This walk-through follows a nanobody, a small single-domain antibody, as its residues are changed against one target: the ArnR1-like winged helix-turn-helix domain-containing protein from the DPANN group. Each change is tried on the best design so far and kept only if it improves on that design. Every structure here is a computed model, and every verdict on binding is a prediction drawn from how the modelled interface scores, not a laboratory measurement.

Target sequence: MKRTHKEVKHSILKVLSDSKDHAYGDIELKANTNWQTVRDHCEDLELVNAVTITNDRIKITKYGLELLKKLGK

Starting binder sequence: EVQLAESGGGLVEPGGSLRLSCAASGRTSGIVFMGWGRQAPGKQRELVATIDTDGSTFYVDSVKGRFTISRDNAKNTVYLQMNSLKPEDTAVYYCNAIGSENGRSFWISWGQGTQVTVSS

The predicted pose of the binder on its target:
């Protein structure tokens, strides 16, 4: 059974929780989804300042780490 | 899902003030953050201010000291008090909410927007 988009979004943010720079391909593998889905979710996350995107590299922000904590984990 | 209704936008002179309101309705029990973003003509939407369920706030540097976010938990309503407004604050302001469904998923929602115009 496929995960929901909301579950995939959570998985992506969790992959980024190590606070390292990640390429889209790395996130695709670690979150077990496709490149376009990763890009779409990362853009949504950037709009709420949960991540930054620089030269196609994605890094979680301090706000993104706080968001992940507030989501109950 | 959750519905977000913004109000309070309008025209104001530089140096003036406006207060925006956003009421959340529907499935509100999972909300962990509420806030405001804005989109100026020709620019990307940017986060402006957020507040969590504990009352902790975040502001972007460009509005810090001029804007104040607050909330009424009983009404699921968030307010943005905008003081010392500048022409560069002209934008459509969007209410934002982020919520948890369970420990493995979350959602992001945006309102329809309210126009703020700061013009001399």
């Amino acid at each position: 059974m496929k995960r929901t988009h909301k579950e995939v979004k959570h998985s992506i943010l969790k992959v980024l929780s190590d606070s390292k720079d990640h390429a889209y391909g790395d996130i695709e593998l670690k979150a077990n989804t496709n490149w376009q889905t990763v890009r779409d979710h990362c853009e949504d996350l950037e709009l709420v300042n949960a991540v930054t995107i620089t030269n196609d590299r994605i890094k979680i922000t301090k706000y993104g780490l706080e968001l992940l904590k507030k989501l109950g984990k | 899902e959750v519905q977000l209704a913004e109000s309070g936008g309008g025209l104001v002179e530089p140096g003036g003030s406006l207060r925006l309101s956003c009421a959340a309705s529907g499935r509100t029990s999972g909300i962990v953050f509420m806030g405001w973003g804005r989109q100026a003509p020709g620019k990307q939407r940017e986060l402006v201010a957020t507040i969590d369920t504990d009352g902790s706030t975040f502001y972007v540097d460009s509005v810090k000291g001029r804007f104040t976010i607050s909330r009424d938990n009983a009404k699921n309503t968030v307010y943005l008090q905008m003081n010392s407004l500048k022409p560069e604050d002209t934008a459509v302001y969007y209410c934002n909410a982020i919520g948890s469904e369970n420990g493995r998923s979350f959602w992001i929602s945006w309102g329809q927007g309210t126009q703020v115009t700061v013009s001399s």

Residues are numbered sequentially along each chain. The binder sits mainly on the target's helices. Its third loop (CDR3) supplies much of the contact: Phe106 lies among the target's Lys9, His10, Leu13, Leu45 and Leu71, and pairs backbone to backbone with Lys6. Ile98 packs against the target's Val48 and Leu67. From the second loop (CDR2), Asp52 and Asp54 form salt bridges with the target's Lys70, while Thr50 rests on Tyr63. Phe33, in the first loop (CDR1), covers Tyr63, Leu67 and Lys70. At the edge, the binder's Glu1 and Glu101 both pair with Lys6.

## Step 1: Asp52 to Glu

With Asp52 to Glu in place, the binder is predicted to underperform the best design so far, by a plain margin. Asp52 packs on the target's Lys70 and forms a salt bridge with it. Glu52 keeps the negative charge but loses both contacts; it packs on Tyr63 instead and lies close to the target's Glu66. Two acids near each other repel, which probably contributes to the loss. Asp52 stays.

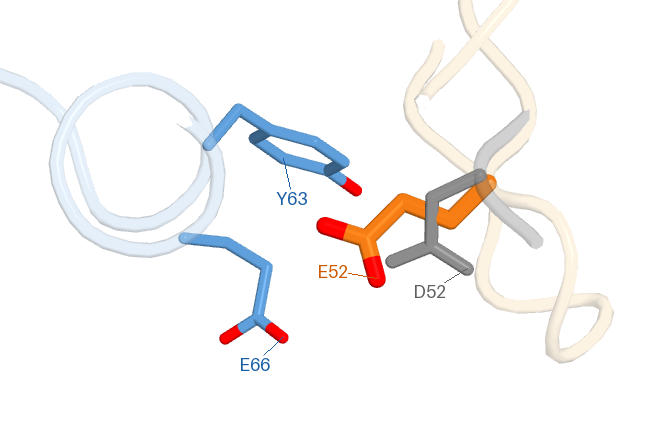
Close-up of Asp52 to Glu, with the old side chain in gray, the new one in orange and the target's Tyr63 and Glu66 in blue. Each close-up shows one of several predicted models, with close polar atoms joined by dashes; the discussion ignores those that don't recur across predictions.

## Step 2: Gly99 to Glu

Shown here is the binder carrying Gly99 to Glu in CDR3, which is predicted to underperform the best design so far in binding the target, again plainly. Gly99 makes only slight contact with the target's Leu71, and Glu99 finds no lasting partner at all. Meanwhile Asp52 loses its packing and salt bridge with Lys70 and ends up near Glu66. The likely cost is this lost charge pairing, with nothing from the new acid to repay it. Gly99 is retained.

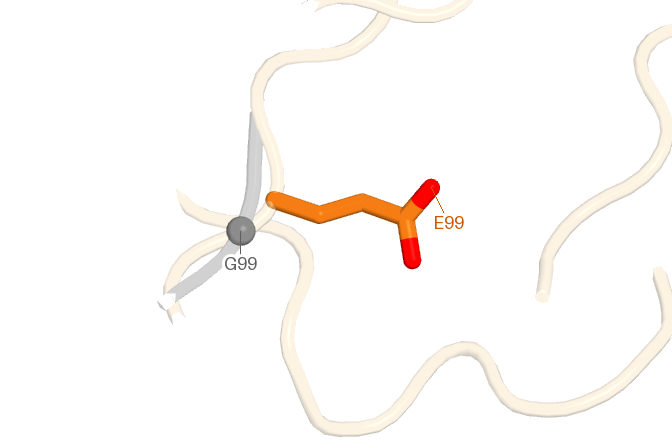
Close-up of Gly99 to Glu; no target residue is close enough to be drawn.

## Step 3: Asp52 to Tyr and Phe106 to Asn

Introducing Asp52 to Tyr together with Phe106 to Asn is predicted to lower binding to the target by a large margin. Tyr52 gives up Lys70 for a hydrogen bond to the target's Asn49 and packing on Tyr63. Phe106 loses its broad packing and its backbone pairing with Lys6; Asn106 has just a hydrogen bond to Lys9. The whole binder also shifts on the target. A small polar side chain is a poor substitute for a large aromatic one among leucines, which may explain much of the drop, but the two changes are not separated. Neither is kept.

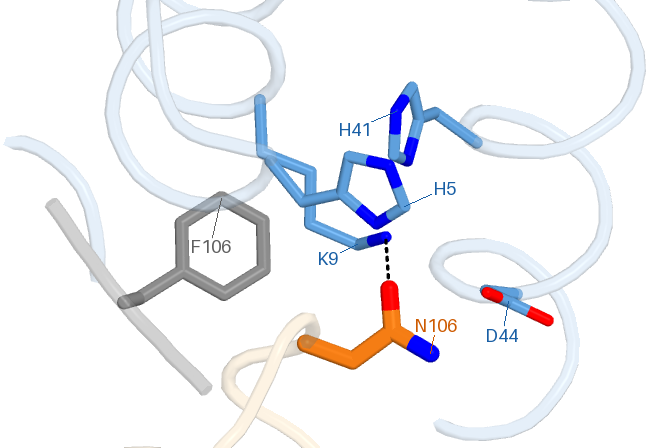
Close-up of Phe106 to Asn, with the target's His5, Lys9, His41 and Asp44.

## Step 4: Ile98 to Trp

Following Ile98 to Trp, this binder is predicted to bind the target more weakly, by a plain margin. Ile98 packs on the target's Val48 and Leu67. Trp98 keeps both and adds Ala50 and Tyr63, so its own contacts grow. Around it, however, Phe33 loses Leu67 and Lys70, and Asp52 no longer packs on Lys70. The bulkier ring probably gains its contacts at its neighbors' expense. Ile98 remains.

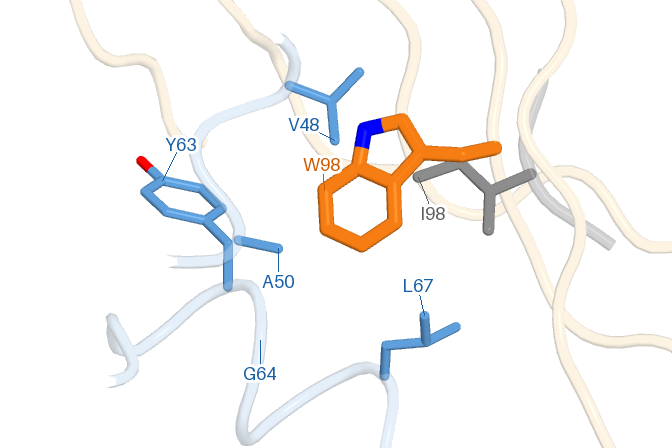
Close-up of Ile98 to Trp, with the target's Val48, Ala50, Tyr63, Gly64 and Leu67.

## Step 5: Thr50 to Gly

Thr50 to Gly yields a binder that, compared to the best design so far, is predicted to grip the target less firmly, and plainly so. Thr50 packs on the target's Tyr63. Glycine has no side chain to put there, so that contact disappears, and Glu1 also loses its salt bridge with Lys6. The empty space beside Tyr63 is a reasonable explanation for the loss. Thr50 is kept.

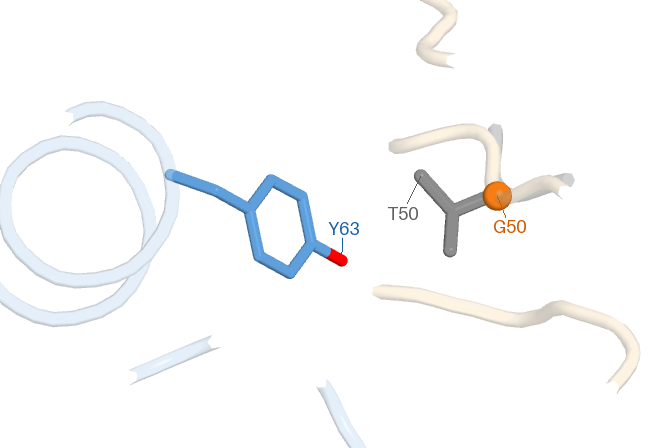
Close-up of Thr50 to Gly, with the target's Tyr63.

## Step 6: Phe58 to Arg

With Phe58 to Arg in place, the binder is predicted to outperform the best design so far, by a plain margin. Phe58, in CDR2, only grazes the target's Asn49. Arg58 packs on Tyr63 and forms a salt bridge with Glu66. Pairing a positive side chain with this acid likely outweighs what is lost elsewhere: Glu1's salt bridge with Lys6 and Leu47's packing on Asn49. Arg58 is carried forward, and the following steps build on it.

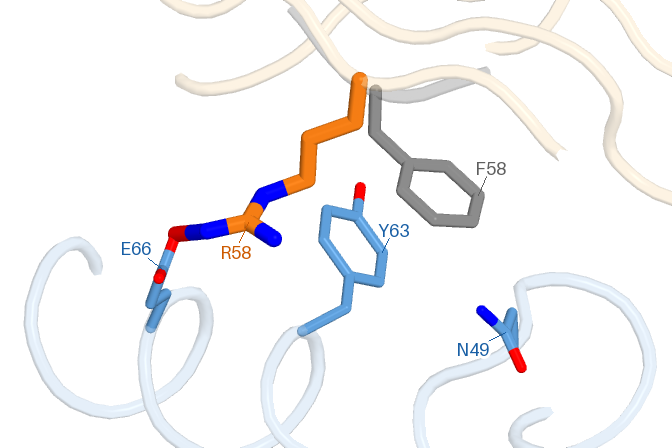
Close-up of Phe58 to Arg, with the target's Asn49, Tyr63 and Glu66.

## Step 7: Asp52 to Gln and Asp54 to Ser

Shown here is the binder carrying Asp52 to Gln and Asp54 to Ser, which is predicted to underperform the best design so far by a large margin. Both aspartates form salt bridges with the target's Lys70. Gln52 turns to Tyr63 and Glu66, and Ser54 holds nothing steadily. Removing both negative partners from one lysine probably hurts, though the pair cannot say which aspartate matters more. Both are restored.

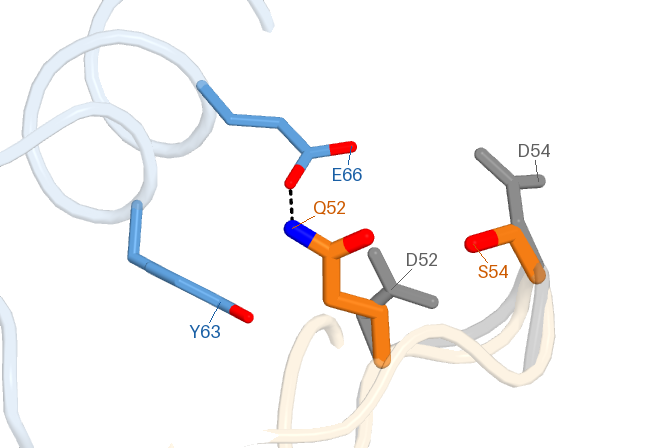
Close-up of Asp52 to Gln and Asp54 to Ser, with the target's Tyr63 and Glu66.

## Step 8: Ile98 to Leu and Glu101 to Ile

Introducing Ile98 to Leu and Glu101 to Ile is predicted to lower binding to the target by a large margin. Before the changes, Ile98 packs on the target's Val48 and Leu67, while Glu101 packs on Lys6 and pairs with its charge. Afterward the model does not settle on a trustworthy placement, so there are no new contacts to interpret. Isoleucine at 101 cannot form the salt bridge, but whether that drives the result remains open. Neither change is kept.

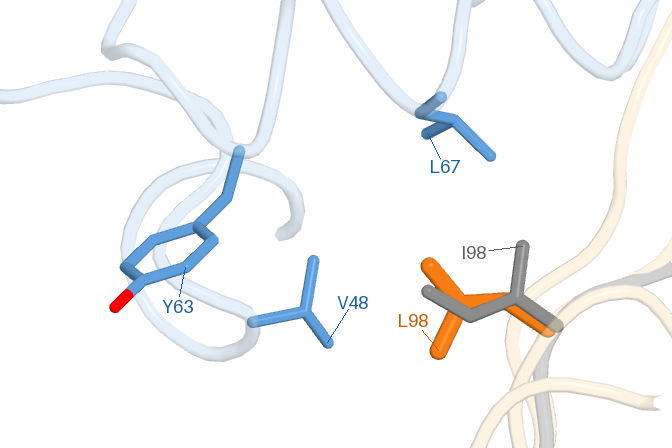
Close-up of Ile98 to Leu, with the target's Val48, Tyr63 and Leu67.

## Step 9: Asn96 to Asp and Gly103 to Ile

Following Asn96 to Asp and Gly103 to Ile, this binder is predicted to bind the target much more weakly. Asn96 has slight contact with the target's Val48, and Gly103 uses its backbone to hydrogen-bond to His10. Once again the changed binder has no reliable modelled position, so the contacts cannot explain the drop or divide it between the two changes. The best design so far is unchanged.

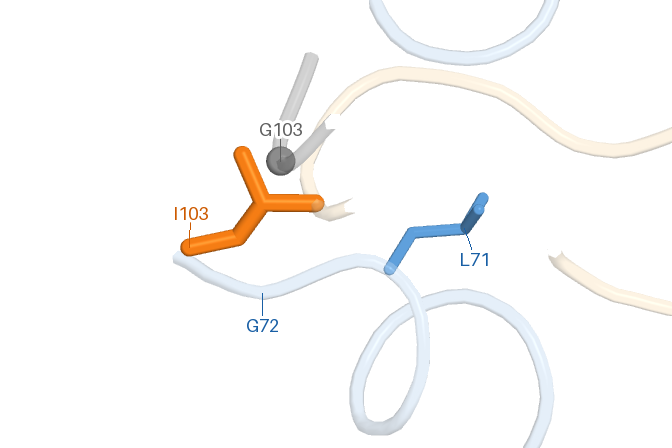
Close-up of Gly103 to Ile, with the target's Leu71 and Gly72.

## Step 10: Phe33 to Met and Asp52 to Trp

Phe33 to Met with Asp52 to Trp yields a binder that, compared to the best design so far, is predicted to grip the target about as firmly. Met33 keeps only a light touch on Tyr63, where Phe33 also covers Leu67 and Lys70. Trp52 spreads over Tyr63, Glu66, Leu67 and Lys70 and hydrogen-bonds to Glu66. The broad tryptophan may make up for the weaker methionine and the lost salt bridge. With no gain predicted, neither is carried forward.

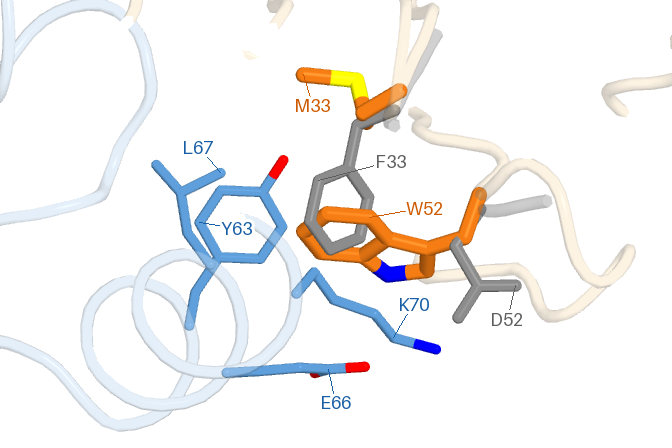
Close-up of Asp52 to Trp and Phe33 to Met, with the target's Tyr63, Glu66, Leu67 and Lys70.

## Step 11: Asp54 to Asn and Ser105 to Tyr

With Asp54 to Asn and Ser105 to Tyr in place, the binder is predicted to underperform the best design so far by a large margin. Tyr105 keeps Ser105's packing on the target's Lys6 and Glu7 and adds a hydrogen bond to Glu7. Asn54, lacking the negative charge, loses the salt bridge with Lys70, and Asp52 loses its own contacts with that lysine too. Losing this charge pairing is a likely cause, though the changes came together. Both are dropped.

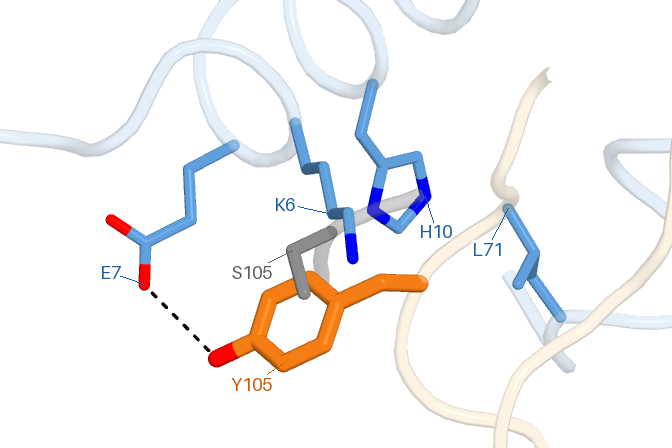
Close-up of Ser105 to Tyr, with the target's Lys6, Glu7, His10 and Leu71.

## Step 12: Ser56 to Asn

Shown here is the binder carrying Ser56 to Asn in CDR2, which is predicted to match the best design so far in binding the target. Neither Ser56 nor Asn56 has a steady contact with the target. Swapping one small polar residue for another away from the contacts would be expected to matter little. Ser56 stays.

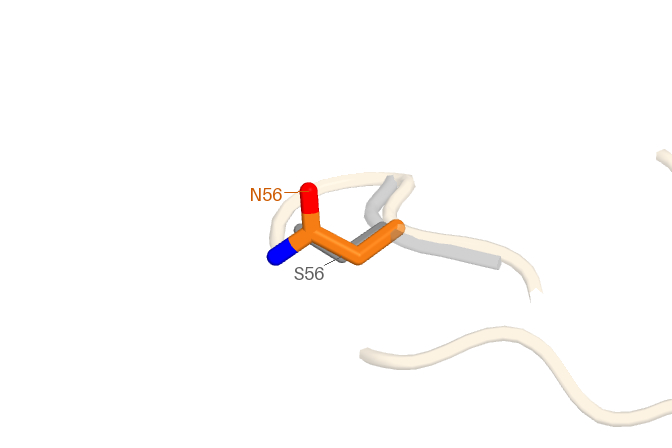
Close-up of Ser56 to Asn; no target residue is close enough to be drawn.

## Step 13: Asp52 to Asn and Ser105 to Gly

Introducing Asp52 to Asn and Ser105 to Gly is predicted to leave binding to the target about intact. Asn52 still packs on the target's Lys70 but gives up the salt bridge. Gly105 loses the packing on Lys6 and Glu7, while its backbone hydrogen-bonds to His10, a bond Gly103 gives up. Arg104 now packs on Glu7. These small exchanges may roughly cancel. Neither change is carried forward.

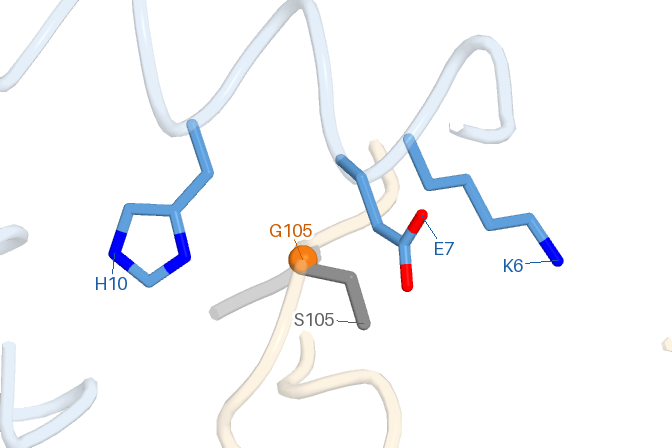
Close-up of Ser105 to Gly, with the target's Lys6, Glu7 and His10.

## Step 14: Thr50 to Asp

Following Thr50 to Asp, this binder is predicted to bind the target about as strongly as before. Asp50 packs on the target's Tyr63 just as Thr50 does, and the binder's Leu47 joins it there. Unlike glycine, aspartate still has a side chain to fill the spot, which probably explains why little changes. Thr50 is kept.

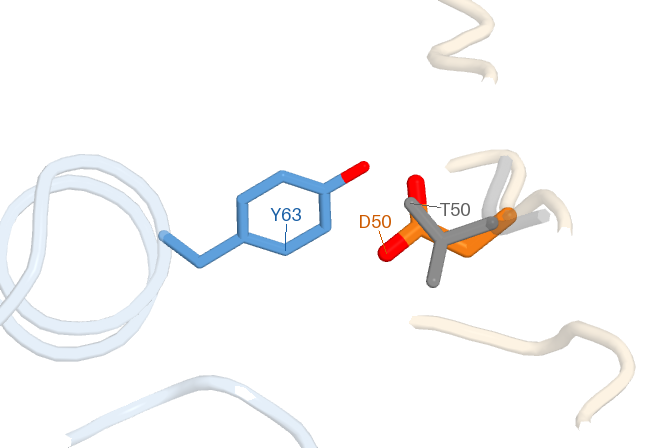
Close-up of Thr50 to Asp, with the target's Tyr63.

## Step 15: Gly103 to Pro and Arg104 to Tyr

Gly103 to Pro with Arg104 to Tyr yields a binder that, compared to the best design so far, is predicted to grip the target more firmly, by a plain margin. Pro103 keeps the backbone hydrogen bond to the target's His10, and Tyr104 touches Lys6, Glu7 and His10 as lightly as Arg104 did. Glu101 even loses its contacts with Lys6. The listed contacts therefore do not explain the gain; proline may help by stiffening the loop. Both changes are carried forward together.

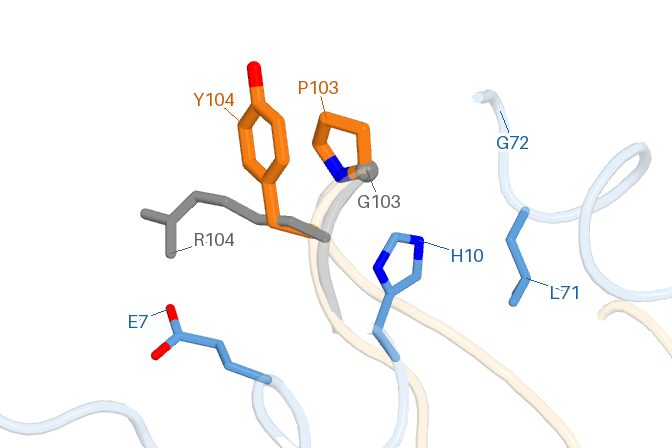
Close-up of Gly103 to Pro and Arg104 to Tyr, with the target's Glu7, His10, Leu71 and Gly72.

## Step 16: Ser100 to Leu

With Ser100 to Leu in place, the binder is predicted to underperform the best design so far by a large margin. Ser100 barely meets the target's Leu71, whereas Leu100 packs on it. That greasy contact comes with losses: Phe106's backbone pairing with Lys6, Pro103's backbone bond to His10 and Asp54's salt bridge with Lys70. The larger side chain probably disturbs how the loop sits. Ser100 stays.

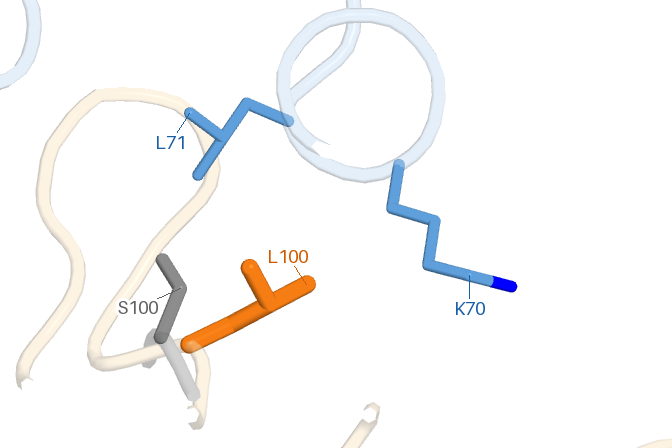
Close-up of Ser100 to Leu, with the target's Lys70 and Leu71.

## The final design

The overall best is the design from step 15, carrying Phe58 to Arg, Gly103 to Pro and Arg104 to Tyr. It is predicted to bind far better than the starting binder, and its modelled interface is confident.

Final binder sequence: EVQLAESGGGLVEPGGSLRLSCAASGRTSGIVFMGWGRQAPGKQRELVATIDTDGSTRYVDSVKGRFTISRDNAKNTVYLQMNSLKPEDTAVYYCNAIGSENPYSFWISWGQGTQVTVSS

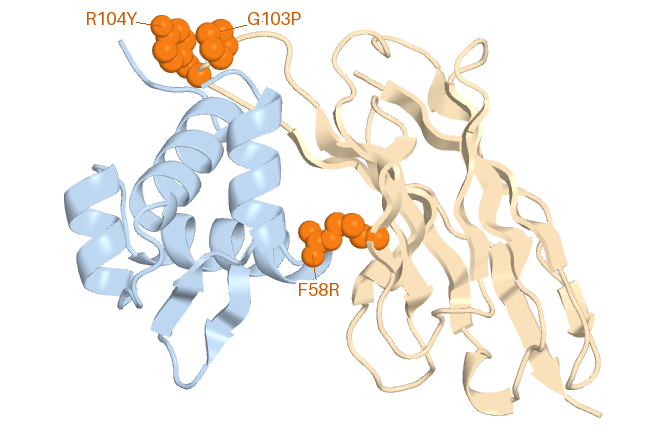
The whole final complex, with the target in pale blue, the binder in pale orange and the side chains that differ from the start as orange spheres.

## What this target wants from a binder

The predictions favor a binder that matches the target's charges and fills its greasy patch. Near Lys70, acids at 52 and 54 suit the site. Position 52 has some latitude, since asparagine or tryptophan held level alongside a second change, but the longer glutamate did worse by itself. Both combinations that removed Asp54 fared much worse, though neither isolates it. Near Glu66, an arginine at 58 is the clearest single gain; extra acids there are best avoided.

Position 50 needs a side chain that reaches Tyr63: threonine and aspartate serve, glycine does not. At 98, isoleucine fits beside Val48 and Leu67, and tryptophan appears too large. At 106, a large aromatic looks valuable among the leucines, although its replacement was tested only with another change.

The rest of CDR3 calls for restraint. Glutamate at 99 and leucine at 100 are both predicted to hurt. Proline at 103 with tyrosine at 104 helps as a pair, for reasons the contacts leave unsettled.